# Designing a minibinder against a tRNA-binding protein

The target is a tRNA-binding protein from a SAR116 cluster bacterium.

Target sequence: MLSSNNEEISINDFSKLNLVLGTILEASKNVKAKKPAYILKIDFGTKVGLKYTSAQITNYPLKELIGRQVVAVCNLPSKKVAGFTSEVLILGAISGKNVHLLRPDIELENGTLIG

Starting minibinder sequence: GKYKLKVKGPGRVTYIIRLRNKKGEVLEREFSMEAEPDDTKEDILEALKRLARYLERTNPDFKVEEAVAEN

Co-folded model of the target and the binder:
Amino acid sequence: MLSSNNEEISINDFSKLNLVLGTILEASKNVKAKKPAYILKIDFGTKVGLKYTSAQITNYPLKELIGRQVVAVCNLPSKKVAGFTSEVLILGAISGKNVHLLRPDIELENGTLIG
Amino acid sequence: GKYKLKVKGPGRVTYIIRLRNKKGEVLEREFSMEAEPDDTKEDILEALKRLARYLERTNPDFKVEEAVAEN
Repeated sequence: MLSSNNEEISINDFSKLNLVLGTILEASKNVKAKKPAYILKIDFGTKVGLKYTSAQITNYPLKELIGRQVVAVCNLPSKKVAGFTSEVLILGAISGKNVHLLRPDIELENGTLIG
Repeated sequence: GKYKLKVKGPGRVTYIIRLRNKKGEVLEREFSMEAEPDDTKEDILEALKRLARYLERTNPDFKVEEAVAEN
């Protein structure tokens, strides 16, 4: 459950996030997850590399995800969810139960910083 | 053409894409995707083409020579 936090932060706090552009290369159902989720393989460019995550974005058909660019935080500690290790956190706009993925309006190089 | 579909139904599909540069060097990559029961051959072809475009974008001296989706 997401909640709003009105506490002010500094630009230095924001700058601690490694927000990076990647391309989804593979997507499949996370069959062990309690809530519907996909396991994603994402290319974040040569510096960050290939990463895996479980994301609750099943409002998208799998076919729409392949080759799609996404924005993720890449410097959080890995998190084990339902026996799967998520290495990144994909950003999305939350509308009810649906998550709407974020991307630039043009295709850019994987690894491009978001700021 | 260079895009071939050998998909018999839903489930795990293997996408195999071969690229070649002007020097004759070959690059081949494999991806694994799940095809849902209501996916059409055109949906699978689009996924194959998106992966091919990704490979050309990330390997600019190489061009797709053959791309196959199969299960």

All structures and binding outcomes here come from computation, not from experiment.

## Arg53Leu

What happens when Arg53, in the binder's helix, becomes leucine?

Predicted affinity falls. Arg53 forms a salt bridge with the target's Glu107, whereas uncharged leucine finds no steady partner. The binder's Asp39 and Arg50 also lose their polar links to target Lys63, so the cost may extend beyond the missing charge. The starting sequence remains the working design.

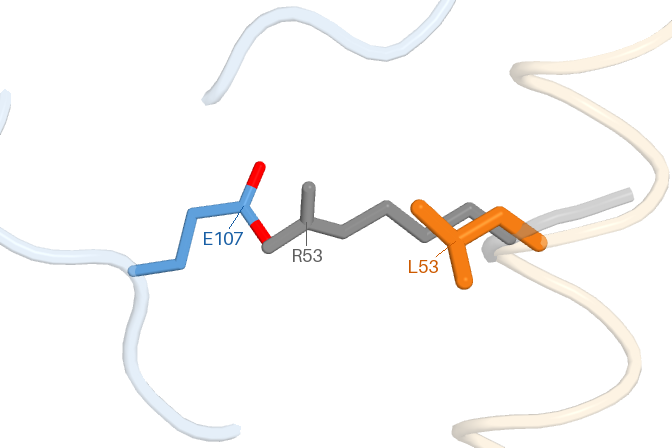
Arg53Leu beside target Glu107, with the old side chain in gray, the new one in orange and target residues in blue. Only one of the repeated predictions is pictured each time, with dashes for its possible hydrogen bonds; some don't hold up in repeat predictions, and the text doesn't count them.

## Ser32Asp, Met33His, Glu34Tyr and Arg50Tyr

How does the binder fare with three substitutions in its third strand and one in its helix?

Computed binding goes down sharply, and no reliable bound arrangement emerges. In the working design, Ser32 and Glu34 hydrogen-bond to target Glu26 and Lys29, Met33 rests against Ile66, and Arg50 bonds to the backbone of Lys63. With so much changed together, no single substitution can be blamed.

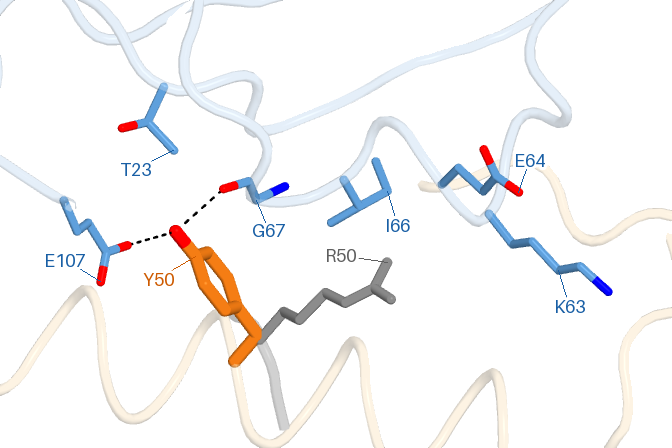
Arg50Tyr, with target residues including Lys63, Glu64 and Ile66.

## Ala47Val

What does a slightly larger side chain do at this helix position?

It gives a better predicted binder. Ala47 touches target Ile66, and valine keeps that contact while also reaching Lys63. Its extra methyl groups probably fill space beside the isoleucine and the nonpolar stem of the lysine. Although binder Glu34 stops packing against target Lys29, Val47 joins the working design.

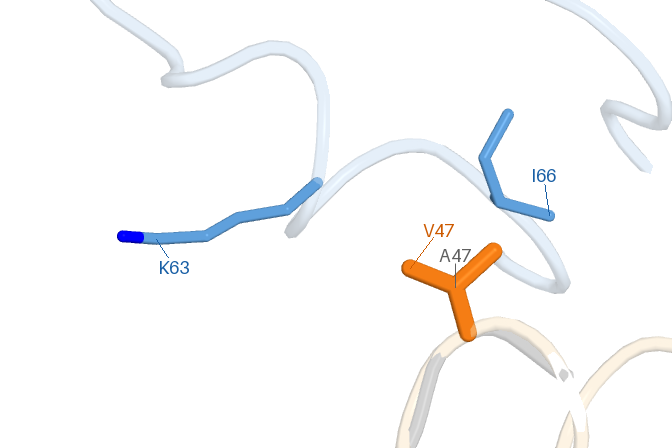
Ala47Val next to target Lys63 and Ile66.

## Arg50Leu and Arg53Met

Can two helix arginines give way to nonpolar residues?

The pair is predicted to be very harmful, and the binder cannot be placed with confidence. Arg50 now hydrogen-bonds to the backbone of target Lys63 and Ile66, while Arg53 pairs with Glu107. Neither leucine nor methionine has a side chain able to take over these roles, which plausibly explains the loss.

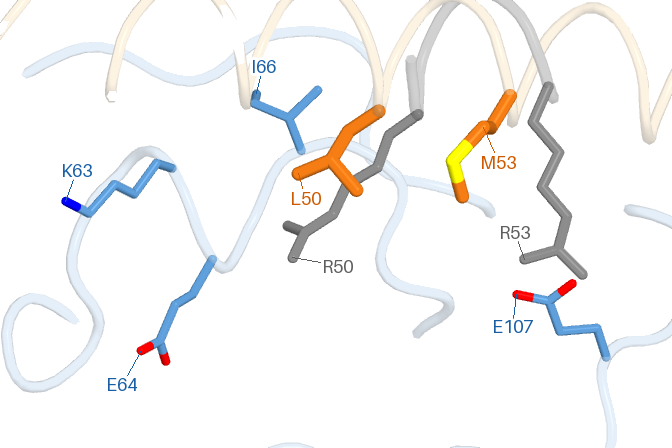
Arg50Leu and Arg53Met, with target Lys63, Glu64, Ile66 and Glu107.

## Ser32Lys and Asp38Glu

What follows from a lysine in the third strand and a longer acid in the loop after it?

The design ranks about the same. Binder residue 32 bonds to target Glu26 through its own backbone, which lysine can do as well as serine. Residue 38 has no lasting contact in either form. Neither substitution is kept.

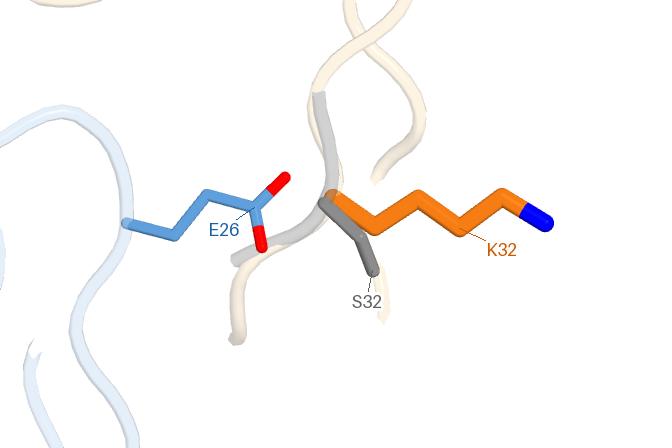
Ser32Lys beside target Glu26.

## Glu36Asp and Asp43Gln

What if the binder's loop glutamate is shortened and its helix aspartate neutralized?

Predicted affinity falls steeply. Glu36 lies against target Leu62 and hydrogen-bonds to its backbone, but aspartate, one carbon shorter, apparently cannot reach. Gln43 still packs against target Lys63, yet lacks the charge for the salt bridge that the binder's Asp43 makes. Either loss could matter, and this step does not separate them.

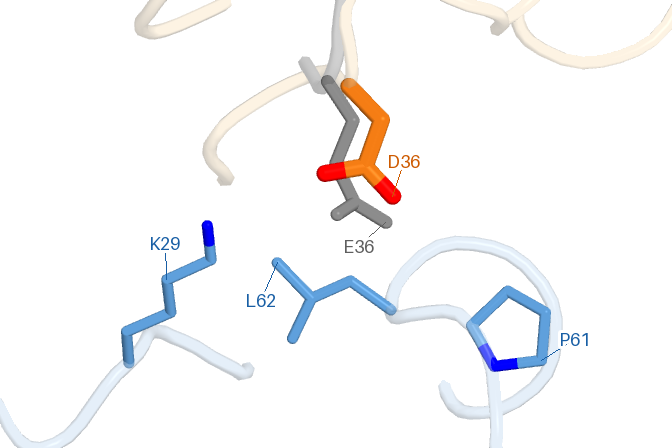
Glu36Asp near target Lys29, Pro61 and Leu62.

## Ser32Lys

How does this strand substitution behave alone?

It is predicted to be harmless, with no clear benefit. The binder's backbone hydrogen bond to target Glu26 persists, and the added positive charge forms no steady salt bridge with that glutamate. The working design keeps serine.

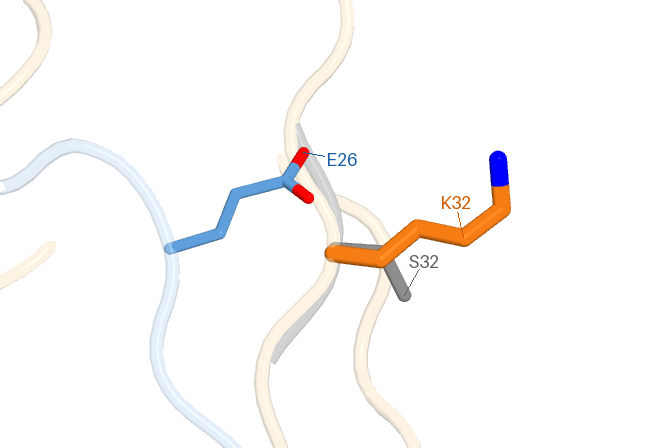
Ser32Lys on its own, with target Glu26.

## Thr58Ile and Lys63Glu

What comes of changing the binder's Thr58, in the helix, and its own Lys63, in the fourth strand?

The result is a much poorer predicted binder. Thr58 only grazes target Asp43 and Asn110, and isoleucine grazes just the aspartate. Binder residue 63 makes no steady contact with either charge. These contacts do not explain so large a drop.

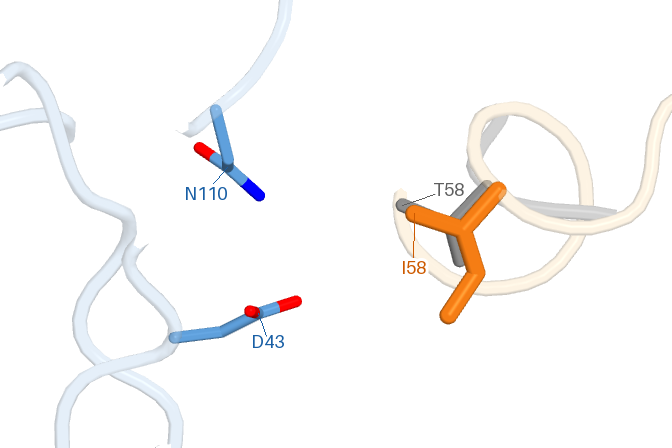
Thr58Ile near target Asp43 and Asn110.

## Glu30Arg, Phe31Gln, Asp43Pro and Arg57Ile

How do two substitutions in the third strand combine with two in the helix?

The design ranks far lower. Binder residue 30 loses a faint contact with target Glu26. Phe31 packs against target Leu25 and Glu26, whereas glutamine instead bonds to the Leu25 backbone. Pro43 still touches target Lys63 but forms no salt bridge, and proline may strain the helix. Ile57 rests on target Glu107 and Glu109, giving up arginine's salt bridge to Glu107 and hydrogen bonds to Thr23 and Leu108.

The binder's Ser32 and Glu36 also lose their holds, and new contacts around target Lys63 evidently do not compensate.

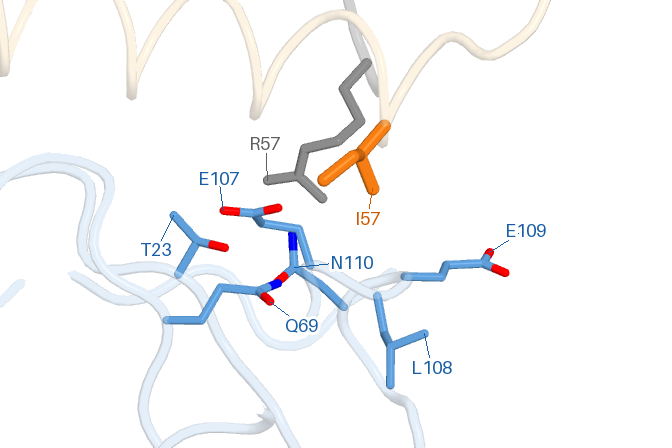
Arg57Ile, with target residues including Thr23, Glu107, Leu108 and Glu109.

## Ser32Tyr and Arg53Lys

What is the effect of a ring in the strand and a different base in the helix?

Computed binding is essentially unchanged. Tyr32 keeps the backbone bond to target Glu26, and Lys53 keeps the salt bridge to Glu107, so each preserves the chemistry its position was using. Binder Met33 gains contact with target Lys63, but the working design stays as it is.

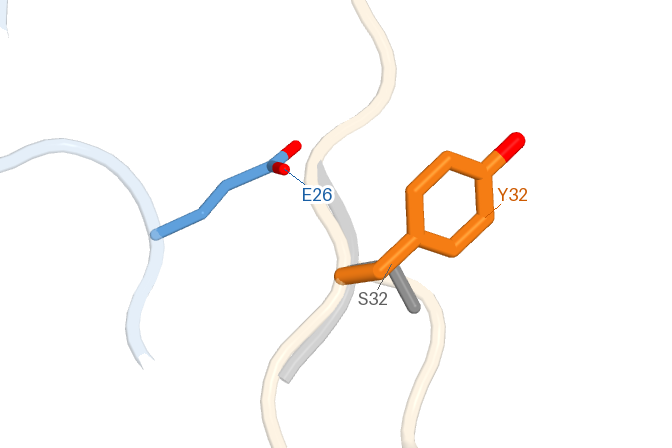
Ser32Tyr beside target Glu26.

## Arg12Met, Phe31Tyr, Ser32Lys and Lys41Pro

What happens when the second strand, the third strand and the beginning of the helix change together?

Predicted affinity rises. Met12 packs against target Ser28, where arginine had no steady contact. Tyr31 keeps a ring against Leu25 and Glu26, Lys32 keeps its backbone bond, and Pro41 makes no lasting target contact. Binder Glu34 gains a backbone-to-backbone bond with target Ala27, packing on Ser28 and a hydrogen bond to the Lys29 backbone.

Closer pairing of the binder's strand with the target's may explain the gain. Ser32Lys was neutral alone, but none of the others is isolated. All four enter the working design.

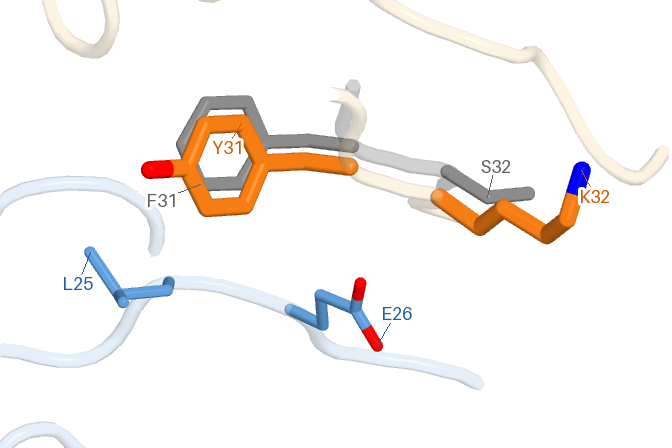
Phe31Tyr and Ser32Lys against target Leu25 and Glu26.

## Thr14Ser and Tyr15Phe

What does trimming two neighboring side chains in the second strand do?

The pair is predicted to be helpful. Neither position touches the target steadily, before or after, although binder Met33 moves its packing from target Leu62 to Lys63. An indirect effect through the binder's fold is possible, but the contacts leave the gain unexplained. Both substitutions are carried forward.

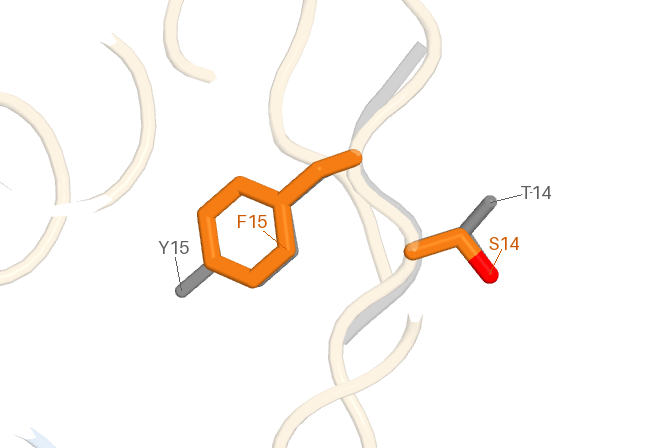
Thr14Ser and Tyr15Phe, with no target residue close enough to be drawn.

## Glu36Met and Arg50Glu

How does the binder respond to a nonpolar loop residue and a reversed charge in the helix?

Computed binding goes down a long way. Met36 leaves target Leu62 for Lys29, and Glu50 has no steady contact. A carboxylate cannot donate hydrogen bonds as Arg50 does to the backbone of target Lys63 and Ile66. The binder shifts, with Lys32's backbone bonding to target Leu25 instead of Glu26, suggesting that the lost bonds help hold it in position.

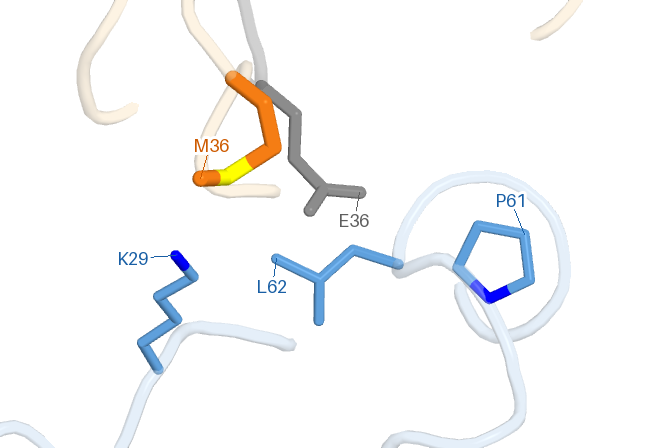
Glu36Met near target Lys29, Pro61 and Leu62.

## Arg53His

What does histidine do at this helix position?

Predicted affinity holds level. In the current working design, Arg53 no longer has a steady target contact, and histidine's new hydrogen bond to target Glu107 brings no clear gain. Unlike leucine, both histidine and lysine can engage that acid, though they were tried in different backgrounds. Arginine stays.

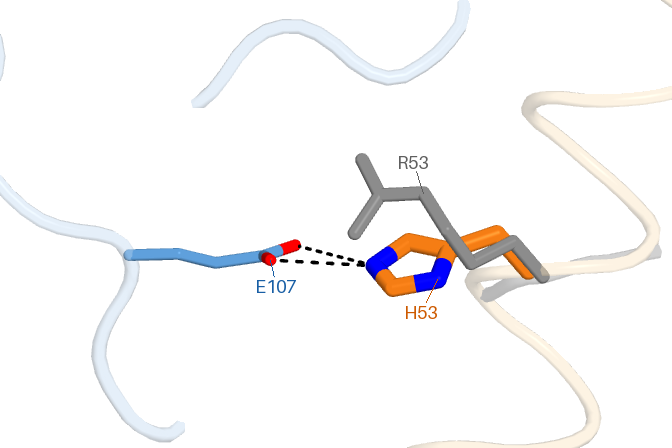
Arg53His beside target Glu107.

## Glu34Leu, Glu36Arg, Leu51Val and Arg57Lys

What follows from replacing glutamates in the strand and loop while shortening two helix side chains?

This is a far poorer predicted binder, with no trustworthy placement on the target. The substitutions remove Glu34's and Glu36's side-chain bonds to the target backbone at Lys29 and Leu62. They also shrink Leu51, which covers target Leu25 and Ile66, and alter Arg57, which pairs with Glu107. Their individual costs are unknown.

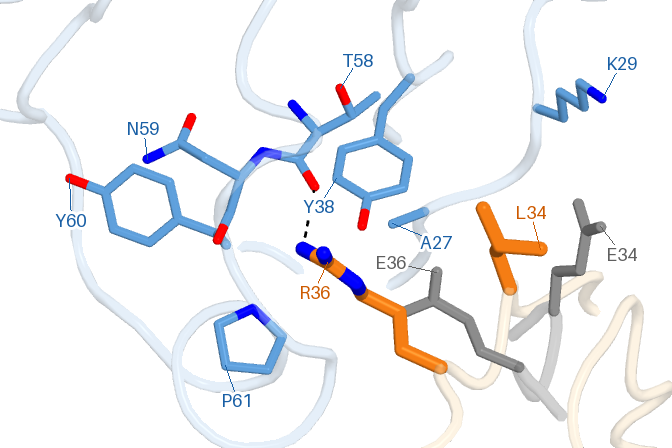
Glu34Leu and Glu36Arg, with target residues including Ala27, Lys29 and Pro61.

## Tyr54Trp

How does a larger aromatic ring fare in the helix?

The design ranks lower. Tyr54 packs on target Leu25 and Asp43 and hydrogen-bonds to that aspartate. Tryptophan instead lies against Thr23 and Glu107, bonding to the latter. The binder's strand contacts rearrange, and its own Asp43 loses the salt bridge to target Lys63. Tyrosine's size and hydroxyl seem better suited to this site.

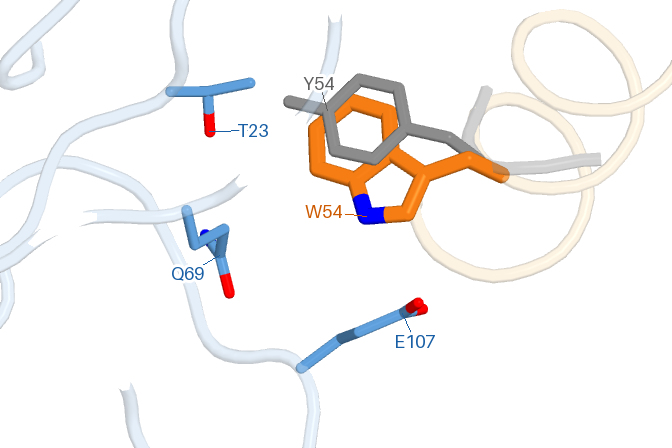
Tyr54Trp near target Thr23, Gln69 and Glu107, with the old binder laid onto the new pose.

## Glu34Tyr

What happens when this strand glutamate alone becomes tyrosine?

Predicted affinity falls sharply. Tyrosine keeps the backbone pairing with target Ala27 and the packing on Ser28 and Leu62, and binder Met33 regains Leu62. However, both the packing on target Lys29 and the hydrogen bond to its backbone disappear. The glutamate side chain therefore appears to matter, probably by accepting a bond that the bulky ring cannot reproduce.

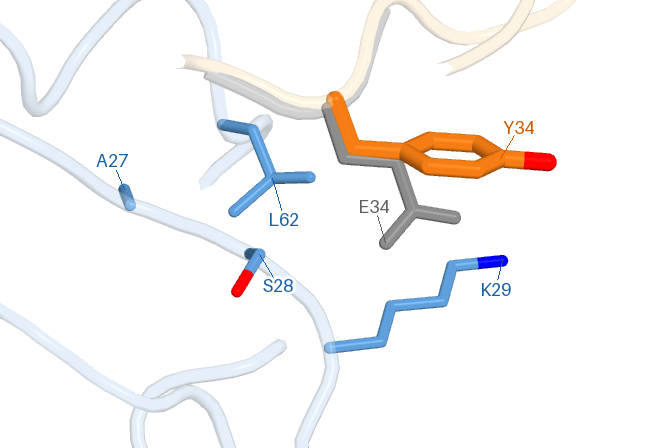
Glu34Tyr with target Ala27, Ser28, Lys29 and Leu62.

## The resulting design

The best design overall carries Arg12Met, Thr14Ser, Tyr15Phe, Phe31Tyr, Ser32Lys, Lys41Pro and Ala47Val. It is a far better predicted binder than the start, and its interface is modelled with confidence.

Its sequence is: GKYKLKVKGPGMVSFIIRLRNKKGEVLEREYKMEAEPDDTPEDILEVLKRLARYLERTNPDFKVEEAVAEN

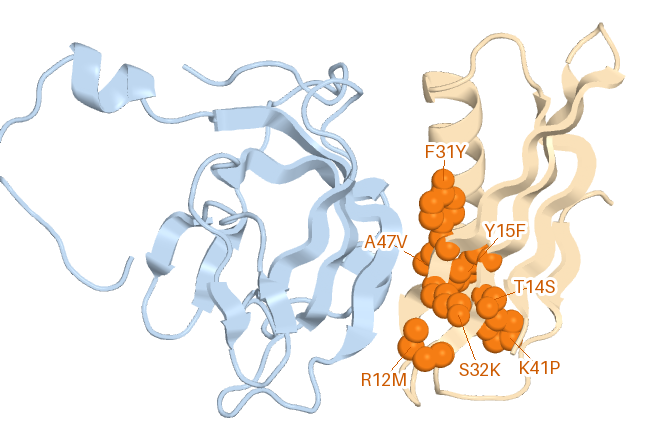
The whole final complex, with the target in pale blue, the binder in pale orange and side chains that differ from the start as orange spheres.

## What this target wants from a binder

The predictions favor a binder strand paired with the target around Glu26 and Ala27. Binder position 32 works through its backbone and accepts serine, lysine or tyrosine, whereas position 34 favors glutamate, which reaches the backbone of target Lys29. Met12 adds packing on target Ser28, though its separate value is untested.

They also favor nonpolar cover for target Leu25 and Ile66, supplied by an aromatic ring at binder position 31, Met33, Val47 and Leu51. Valine does better than alanine at 47, and tyrosine does better than tryptophan at 54, where it bonds to target Asp43.

Polar contacts surround this patch. The binder's Glu36 bonds to the backbone of target Leu62, its Asp39 and Asp43 pair with Lys63, Arg50 bonds to the backbone of Lys63 and Ile66, and Arg57 pairs with Glu107. Every variant altering 36, 43, 50 or 57 ranks far lower, though always with other substitutions present. Position 53 tolerates arginine, lysine or histidine.

The predictions argue against shortening or neutralizing those charged side chains, making 53 nonpolar, or adding bulk at 34 or 54. Positions with little or no target contact also call for care, since changes there can move computed binding in either direction.